Researcher: The target is a DUF4240 domain-containing protein from Lentzea, possibly just one domain of it: MDLDVFWDLVESSATATSDQHERRLWLTSRLAALPPADILGFETLSSASRGRVNTFSHWHAAYVLCDGLCSAEQFFAFQSWVVGLGRSVLREVAAVPDALADVPAVRTLLAVGADSWPDSAWPLWAGLGRVSHDAFFEATGRSLENALKVLGCVRVTDAGPFTGAVWDLDSPLEAAVRLPRLWELSQGLEEAA

The starting minibinder is: MEYAKTVAELMDYLIDKQEKVFEFIKENGDSDHPKVKYLLRRIRRIQRRIFRRIEEEREERRR

Co-folded model of the target and the binder:
Amino acid sequence: MDLDVFWDLVESSATATSDQHERRLWLTSRLAALPPADILGFETLSSASRGRVNTFSHWHAAYVLCDGLCSAEQFFAFQSWVVGLGRSVLREVAAVPDALADVPAVRTLLAVGADSWPDSAWPLWAGLGRVSHDAFFEATGRSLENALKVLGCVRVTDAGPFTGAVWDLDSPLEAAVRLPRLWELSQGLEEAA
Amino acid sequence: MEYAKTVAELMDYLIDKQEKVFEFIKENGDSDHPKVKYLLRRIRRIQRRIFRRIEEEREERRR
Repeated sequence: MDLDVFWDLVESSATATSDQHERRLWLTSRLAALPPADILGFETLSSASRGRVNTFSHWHAAYVLCDGLCSAEQFFAFQSWVVGLGRSVLREVAAVPDALADVPAVRTLLAVGADSWPDSAWPLWAGLGRVSHDAFFEATGRSLENALKVLGCVRVTDAGPFTGAVWDLDSPLEAAVRLPRLWELSQGLEEAA
Repeated sequence: MEYAKTVAELMDYLIDKQEKVFEFIKENGDSDHPKVKYLLRRIRRIQRRIFRRIEEEREERRR
């Protein structure tokens, strides 16, 4: 699958609906109509895109955004949520985790405060990880994971492992130094809880 | 809901933060440290979300 086609699908799905469940179904329907090789290509590009935000610093940013309610498992769903914001956002956040402070969706969430988020508002999207699997099964009656394995590929289903330095995610001093803009935004609502 | 945090999951987060604050005070002897204040604020927010989630689940059952 061409990279421009991948991003056109992801970004068009956001225009089609704001509901994550409907968005998953919309993408599944579009992918199921494509050749099976293009469905495999979508999974490969989706995994590569998540991989661009798969660092400990990005987990720290997700942790700050989610008010400390972001396990490693939930961080994987956060990576998919960032991919779902589109190519430009992914590129900026991949390069600079603190650039989340410039993302309109992030600014809206932090203005409301995590205590007031409805369950559907969390920056977590497990649906993206299911789209290629469901579409490939619909189109072929076969397992996506087995098809990738035949091609010498492994389906990525978890965040990490992280190389390099790790630190205490619960340190406000580390957050203020490493994520100064995101941390400042997150603290502007400290009394809202 | 797809990303709804259950009472059980919220309790796990609460216990983790309580253990972290207890161990930090035990190791450092400073209950006024900024990390302690941060963790206690997170604990309070998690407790509020647990109570809200319990009330939401009760309302769902009253249909």

Where does it sit?

Modeller: Its N-terminal loop and two helices cover an acidic surface that includes the target's Asp67, Asp115, Asp119, Asp168, Asp170 and Glu190. Among these lie the target's Tyr63, Leu69, Trp122 and Trp183. All structures and binding outcomes here are computed, and none has been checked by experiment.

Researcher: The first mutant puts asparagine in place of the binder's Tyr13 and phenylalanine in place of Tyr38. Tyr13 touches the target's Leu69 and hydrogen-bonds to Ser71 and Gln74, while Tyr38 rests on Asp170, Pro172 and Trp183. Should these go into affinity maturation?

Modeller: No; they are predicted to undermine binding, and no reliable bound structure emerges. Losing a ring at 13 or a hydroxyl at 38 could be responsible.

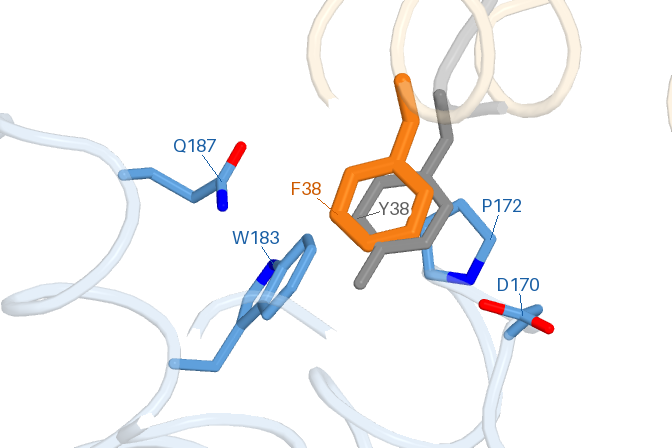
Phenylalanine in place of Tyr38 near Asp170, Pro172 and Trp183, with the old side chain gray, the new one orange and target residues blue. Dashes in these pictures mark polar contacts in a single prediction; the text counts only contacts that most of the models share.

Researcher: What is your verdict on glutamine in place of the binder's Arg53, which forms a salt bridge with the target's Asp119?

Modeller: A predicted hindrance, with the binder's placement left uncertain. Glutamine is neutral, so the charge pairing probably matters.

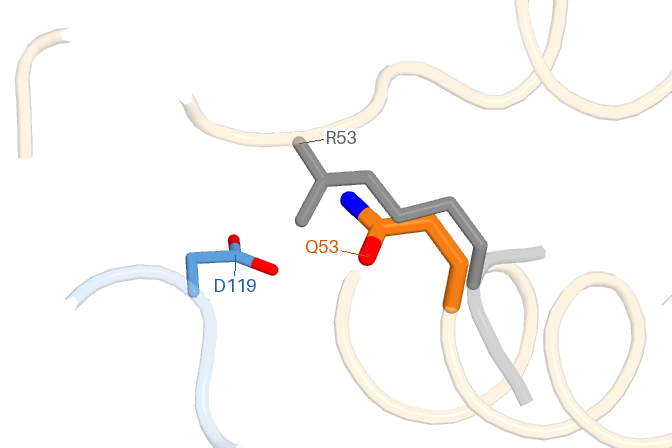
Glutamine in place of Arg53, beside the target's Asp119.

Researcher: Take lysine in place of Met1, and glutamate in place of both Arg41 and Arg53. Met1 and Arg53 contact the target's Asp119, and Arg41 reaches Gln187 and Glu190. Is the binder improved?

Modeller: It appears not; predicted binding worsens, without a dependable pose. The glutamates would face acidic partners, so repulsion is plausible, though the mutations cannot be separated.

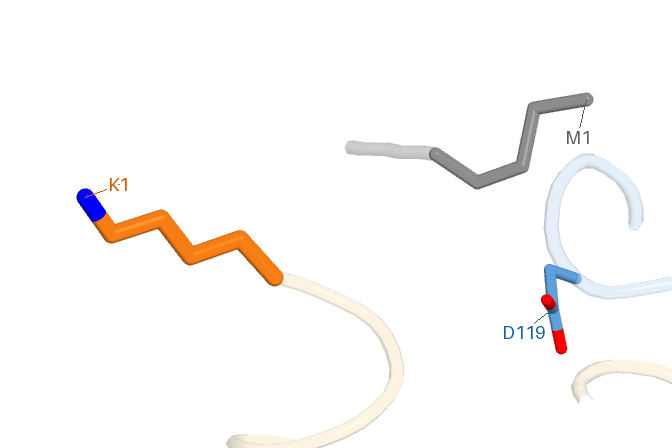
Lysine in place of Met1 near the target's Asp119, with the mutant laid onto the earlier pose.

Researcher: The binder's Arg52 hydrogen-bonds to the backbone of the target's Asp115. Would aspartate in its place be preferred over the working design?

Modeller: No, the working design is predicted to bind better, and the mutant finds no clear position. Aspartate is probably too short for that bond, and brings negative charge toward Asp115.

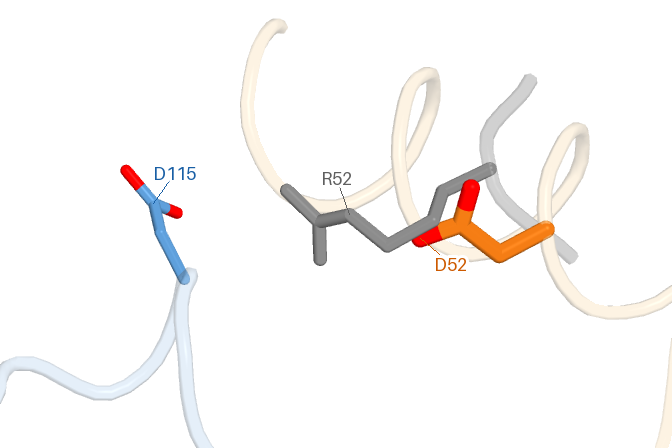
Aspartate in place of Arg52, beside the target's Asp115.

Researcher: Consider alanine in place of Val7, which has no lasting target contact, and valine in place of Arg48, which only grazes the target's Asp115. Is binding expected to be worse or better?

Modeller: Worse, in the prediction, with no trustworthy complex. Such sparse contacts don't explain it, though lost positive charge or less stable helices might.

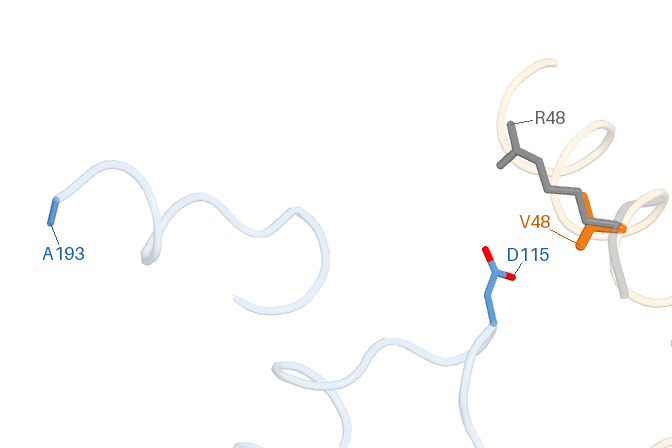
Valine in place of Arg48, with the target's Asp115 and Ala193.

Researcher: Next come isoleucine in place of Glu2, tyrosine in place of Pro34 and alanine in place of Arg42. Glu2 bonds to the backbone of the target's Gly127, Pro34 brushes Pro172, and Arg42 pairs with Asp67. Should these be carried into maturation?

Modeller: No; they seem to weaken modelled binding, and the docking is unresolved. Alanine would leave little against Asp67, but either of the other mutations could contribute.

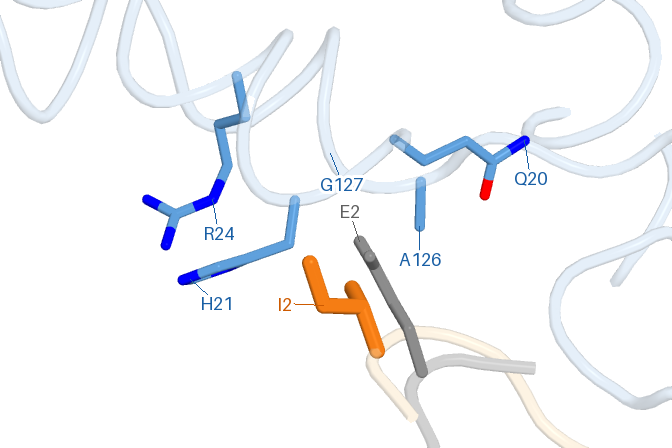
Isoleucine in place of Glu2, near the target's Arg24, Ala126 and Gly127.

Researcher: How do you judge histidine in place of Tyr3 with lysine in place of Tyr13? Tyr3 lies against the target's Ala77, Leu124 and Ala126, and Tyr13 against Leu69, Ser71 and Gln74.

Modeller: A hindrance, as computed, and no convincing pose forms. Both mutations reduce nonpolar surface, which may cost packing.

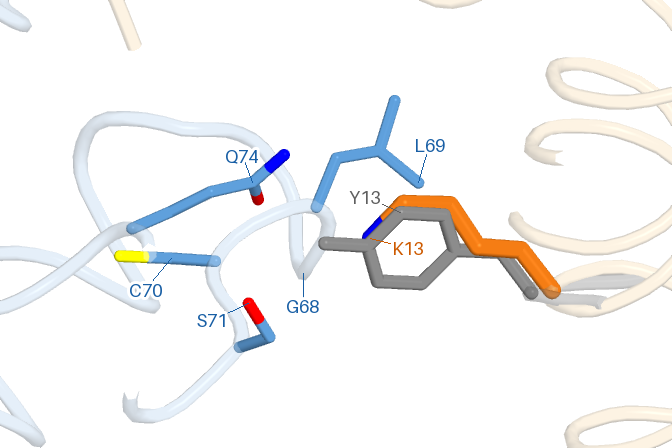
Lysine in place of Tyr13 near the target's Leu69, Ser71 and Gln74, with the mutant laid onto the earlier pose.

Researcher: The binder's Lys5 touches the target's Leu69 and Trp122 and hydrogen-bonds to Gln74, while Arg42 has its salt bridge with Asp67. Do histidine in place of Lys5 and phenylalanine in place of Arg42 improve the binder?

Modeller: It appears so; predicted binding improves, and this becomes the working design. His5 keeps the lysine's contacts and adds a hydrogen bond to Leu69's backbone. Phe42 gives up the salt bridge but lies across the target's Tyr63, Asp67 and Gly68. The binder's N-terminus also rearranges: Met1 and Glu2 let go, Tyr3 shifts from Leu124 to Asp119, and Ala4's backbone bonds to Gln74 and Asp119. The rings may fit this patch better than flexible chains, though neither can take sole credit.

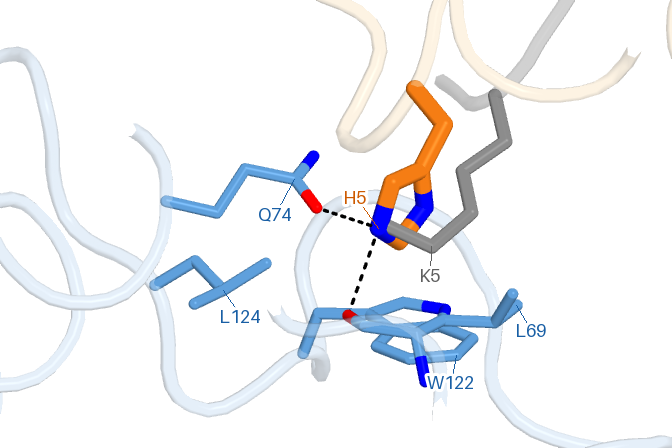
Histidine in place of Lys5, among the target's Leu69, Gln74, Trp122 and Leu124.

Researcher: Now valine in place of Tyr3, phenylalanine in place of Tyr13 and leucine in place of Ile25. Tyr3 touches the target's Asp119, Tyr13 packs and hydrogen-bonds along Leu69 to Ser71 and Gln74, and Ile25 has no regular contact. Would this mutant be preferred?

Modeller: Yes, it is predicted to bind better, and all three are kept. Val3 still touches Asp119, and Leu25 stays clear of the target. Phe13 covers Leu69, Cys70 and Ser71 without the tyrosine's hydrogen bonds, and Ala4 loses its bond to Gln74. I infer that the hydroxyl at 13 is dispensable, though the source of the gain is unclear.

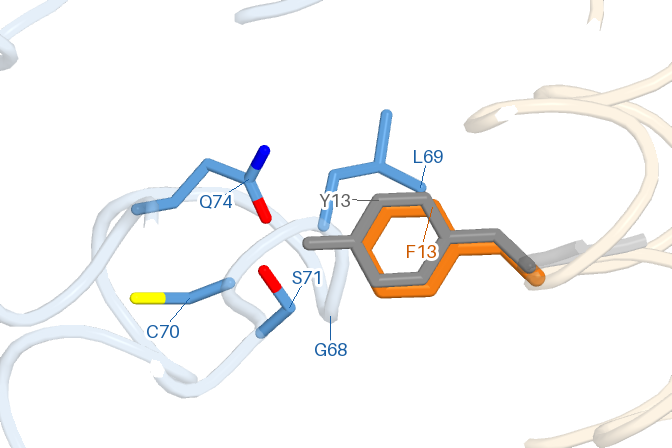
Phenylalanine in place of Tyr13, beside the target's Leu69, Cys70, Ser71 and Gln74.

Researcher: The binder's Leu39 rests against the target's Asp170. With glutamine in its place, is predicted binding worse or better?

Modeller: Much worse, even though Gln39 hydrogen-bonds to Asp170's side chain and backbone. The binder's Arg41 trades its salt bridge with Asp67 for a bond to Gln187, and Phe42 leaves Tyr63. The new bonds probably fail to repay the loss of leucine's compact, nonpolar fit.

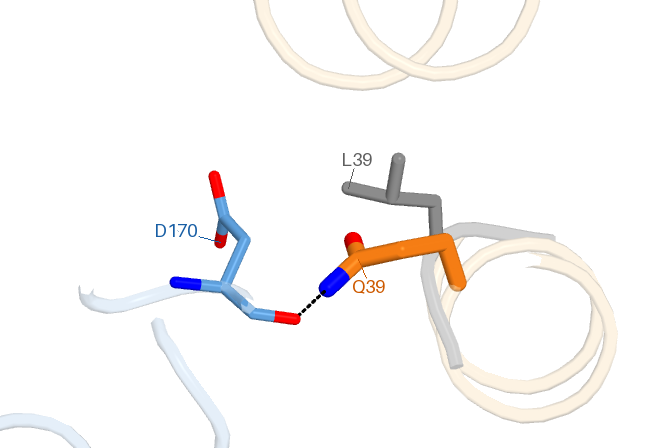
Glutamine in place of Leu39, beside the target's Asp170.

Researcher: Should isoleucine in place of both Phe13 and Pro34, with arginine in place of Lys35, enter maturation? Phe13 covers the target's Leu69 to Ser71, Pro34 skims Pro172, and Lys35 pairs with Asp168.

Modeller: No; predicted binding falls sharply, and no stable placement is found. Losing the ring at 13 is a suspect, as with asparagine and lysine, but each of those mutants also carries other changes.

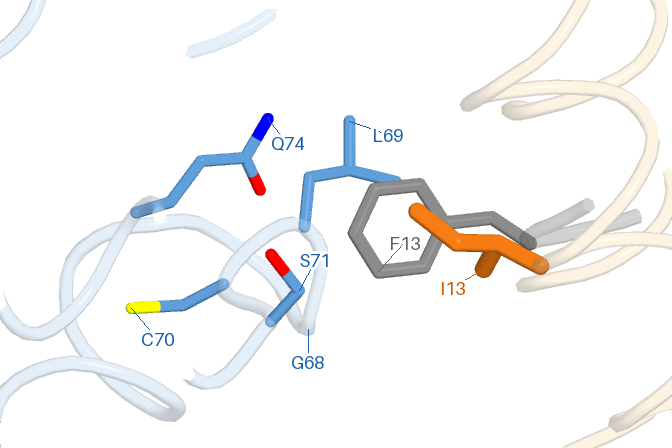
Isoleucine in place of Phe13, near the target's Leu69, Cys70, Ser71 and Gln74.

Researcher: Neither Phe22 nor Ile54 of the binder keeps contact with the target. Is lysine in place of each a help, a hindrance or neither?

Modeller: A predicted help, so both join the working design. The lysines make no lasting contact either, leaving the gain unexplained by contacts. Extra positive charge may suit the acidic target from a distance.

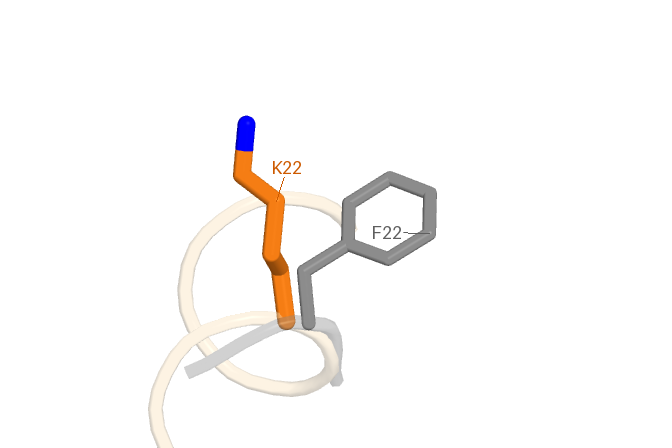
Lysine in place of Phe22, with no target residue close enough to draw.

Researcher: Take methionine in place of Ala4, tyrosine in place of Phe13 and proline in place of Lys17. Ala4 sits against the target's Asp119 and Trp122, Phe13 against Leu69 to Ser71 and Gln74, and Lys17 bonds to Tyr63 and Asp170. Is that an improvement?

Modeller: It appears not; modelled binding is far worse, with no credible pose. Proline removes lysine's charge and probably disrupts the first helix, while methionine may crowd the loop. Tyrosine is a less likely culprit, since earlier designs dock with it.

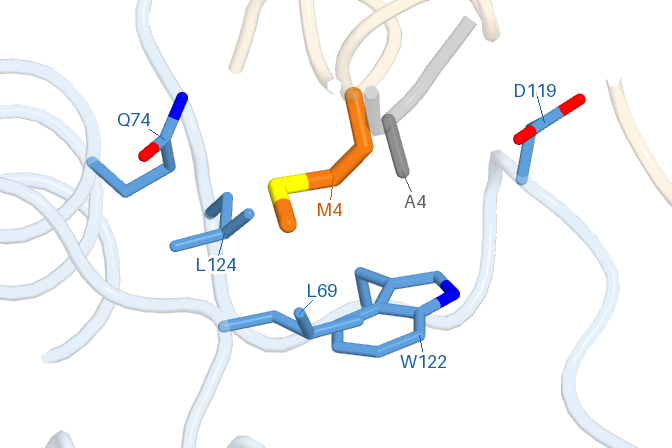
Methionine in place of Ala4 near the target's Asp119 and Trp122, with the mutant laid onto the earlier pose.

Researcher: The binder's Leu10 touches the target's Leu69, and Tyr38 lies on Asp170, Pro172 and Trp183. Would asparagine in place of Leu10 with tryptophan in place of Tyr38 be preferred?

Modeller: No, the working design is predicted to bind far better, and the mutant's position is undetermined. Asparagine puts a polar group against Leu69, and tryptophan may fit Tyr38's niche poorly; either could account for it.

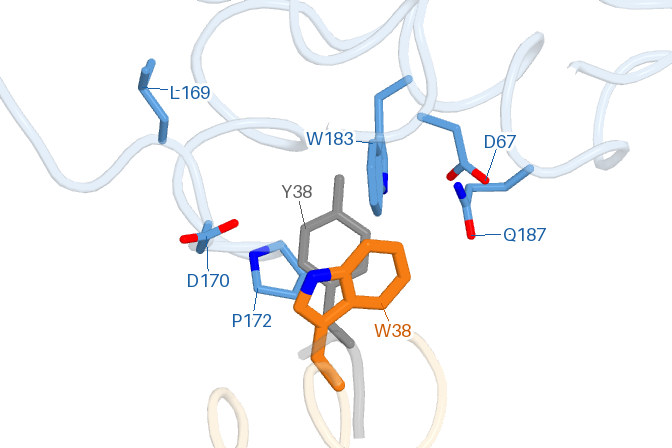
Tryptophan in place of Tyr38, near the target's Asp170, Pro172 and Trp183.

Researcher: What about methionine in place of Leu39, the residue against the target's Asp170? Is predicted binding worse or better?

Modeller: Worse in the model. Met39 still touches Asp170, and the binder's Lys17 now leans on it too. Since glutamine also loses here, leucine's shorter, branched shape may matter as well as its nonpolar character.

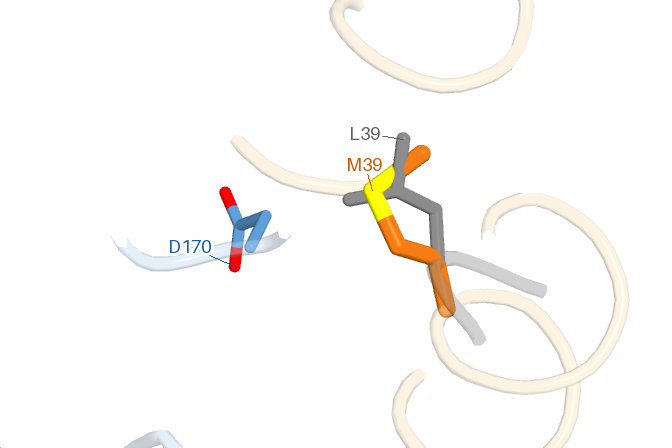
Methionine in place of Leu39, beside the target's Asp170.

Researcher: The binder's Gln47 has no persistent target contact. Should lysine in its place go into maturation?

Modeller: Yes; it is predicted to boost binding, and it is kept. Lys47 forms no regular contact that would explain this. Long-range attraction is again plausible, this time from a single mutation.

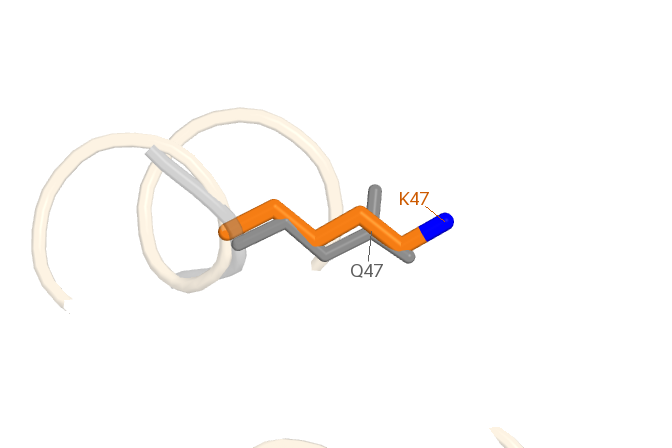
Lysine in place of Gln47, with no target residue near enough to show.

Researcher: What is your verdict on leucine in place of Lys37, methionine in place of Leu39 and alanine in place of Arg61? Only Leu39 keeps a target contact, with Asp170.

Modeller: A hindrance to predicted binding. Met39 and Lys17 touch Asp170, Phe42 reaches Leu69, and the binder's Asp16 no longer sits close to Asp170. However, Arg41 loses its salt bridge to Asp67 and its packing on Glu190. Methionine is already unfavorable alone, and removing positive charges may add to that.

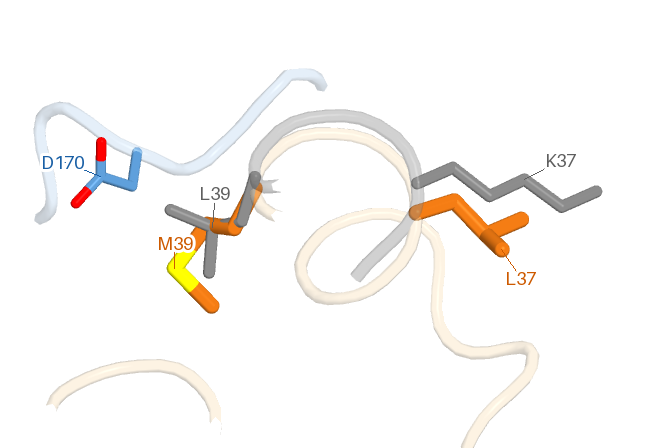
Methionine in place of Leu39 and leucine in place of Lys37, with the target's Asp170.

Researcher: Which design comes out best?

Modeller: The one carrying Val3, His5, Phe13, Lys22, Leu25, Phe42, Lys47 and Lys54. It is predicted to bind far better than the start, with a confidently modelled interface: MEVAHTVAELMDFLIDKQEKVKEFLKENGDSDHPKVKYLLRFIRRIKRRIFRRKEEEREERRR

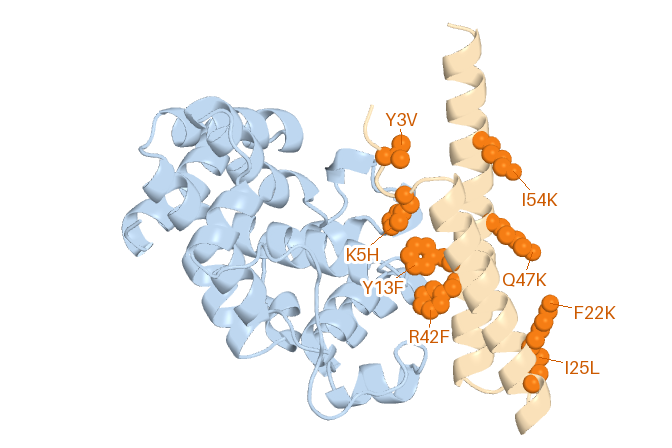
The final complex, with the target pale blue, the binder pale orange and side chains that differ from the start as orange spheres.

Researcher: What does this target want from a binder?

Modeller: The predictions favor close packing around the target's Leu69 loop, supplied by the binder's His5, Leu10, Phe13, Phe42 and Ile46. Small Ala4 fits against Trp122, Tyr38 against Pro172 and Trp183, and Leu39 against Asp170. Around these they favor positive side chains: lysines 17, 20 and 35 facing Asp170 and Asp168, and arginines 41, 45, 48, 49, 52 and 53 facing Asp67, Asp115, Asp119 and Glu190. Lysine is also favored at 47, outside the interface, and at 22 and 54 as a pair.

They disfavor neutralizing Arg53, putting an acid at 52, and swapping Leu39 for glutamine or methionine. Less certainly, because the mutations come in groups, they argue against losing the ring at 13, replacing Tyr38, making position 10 polar or putting proline in the first helix.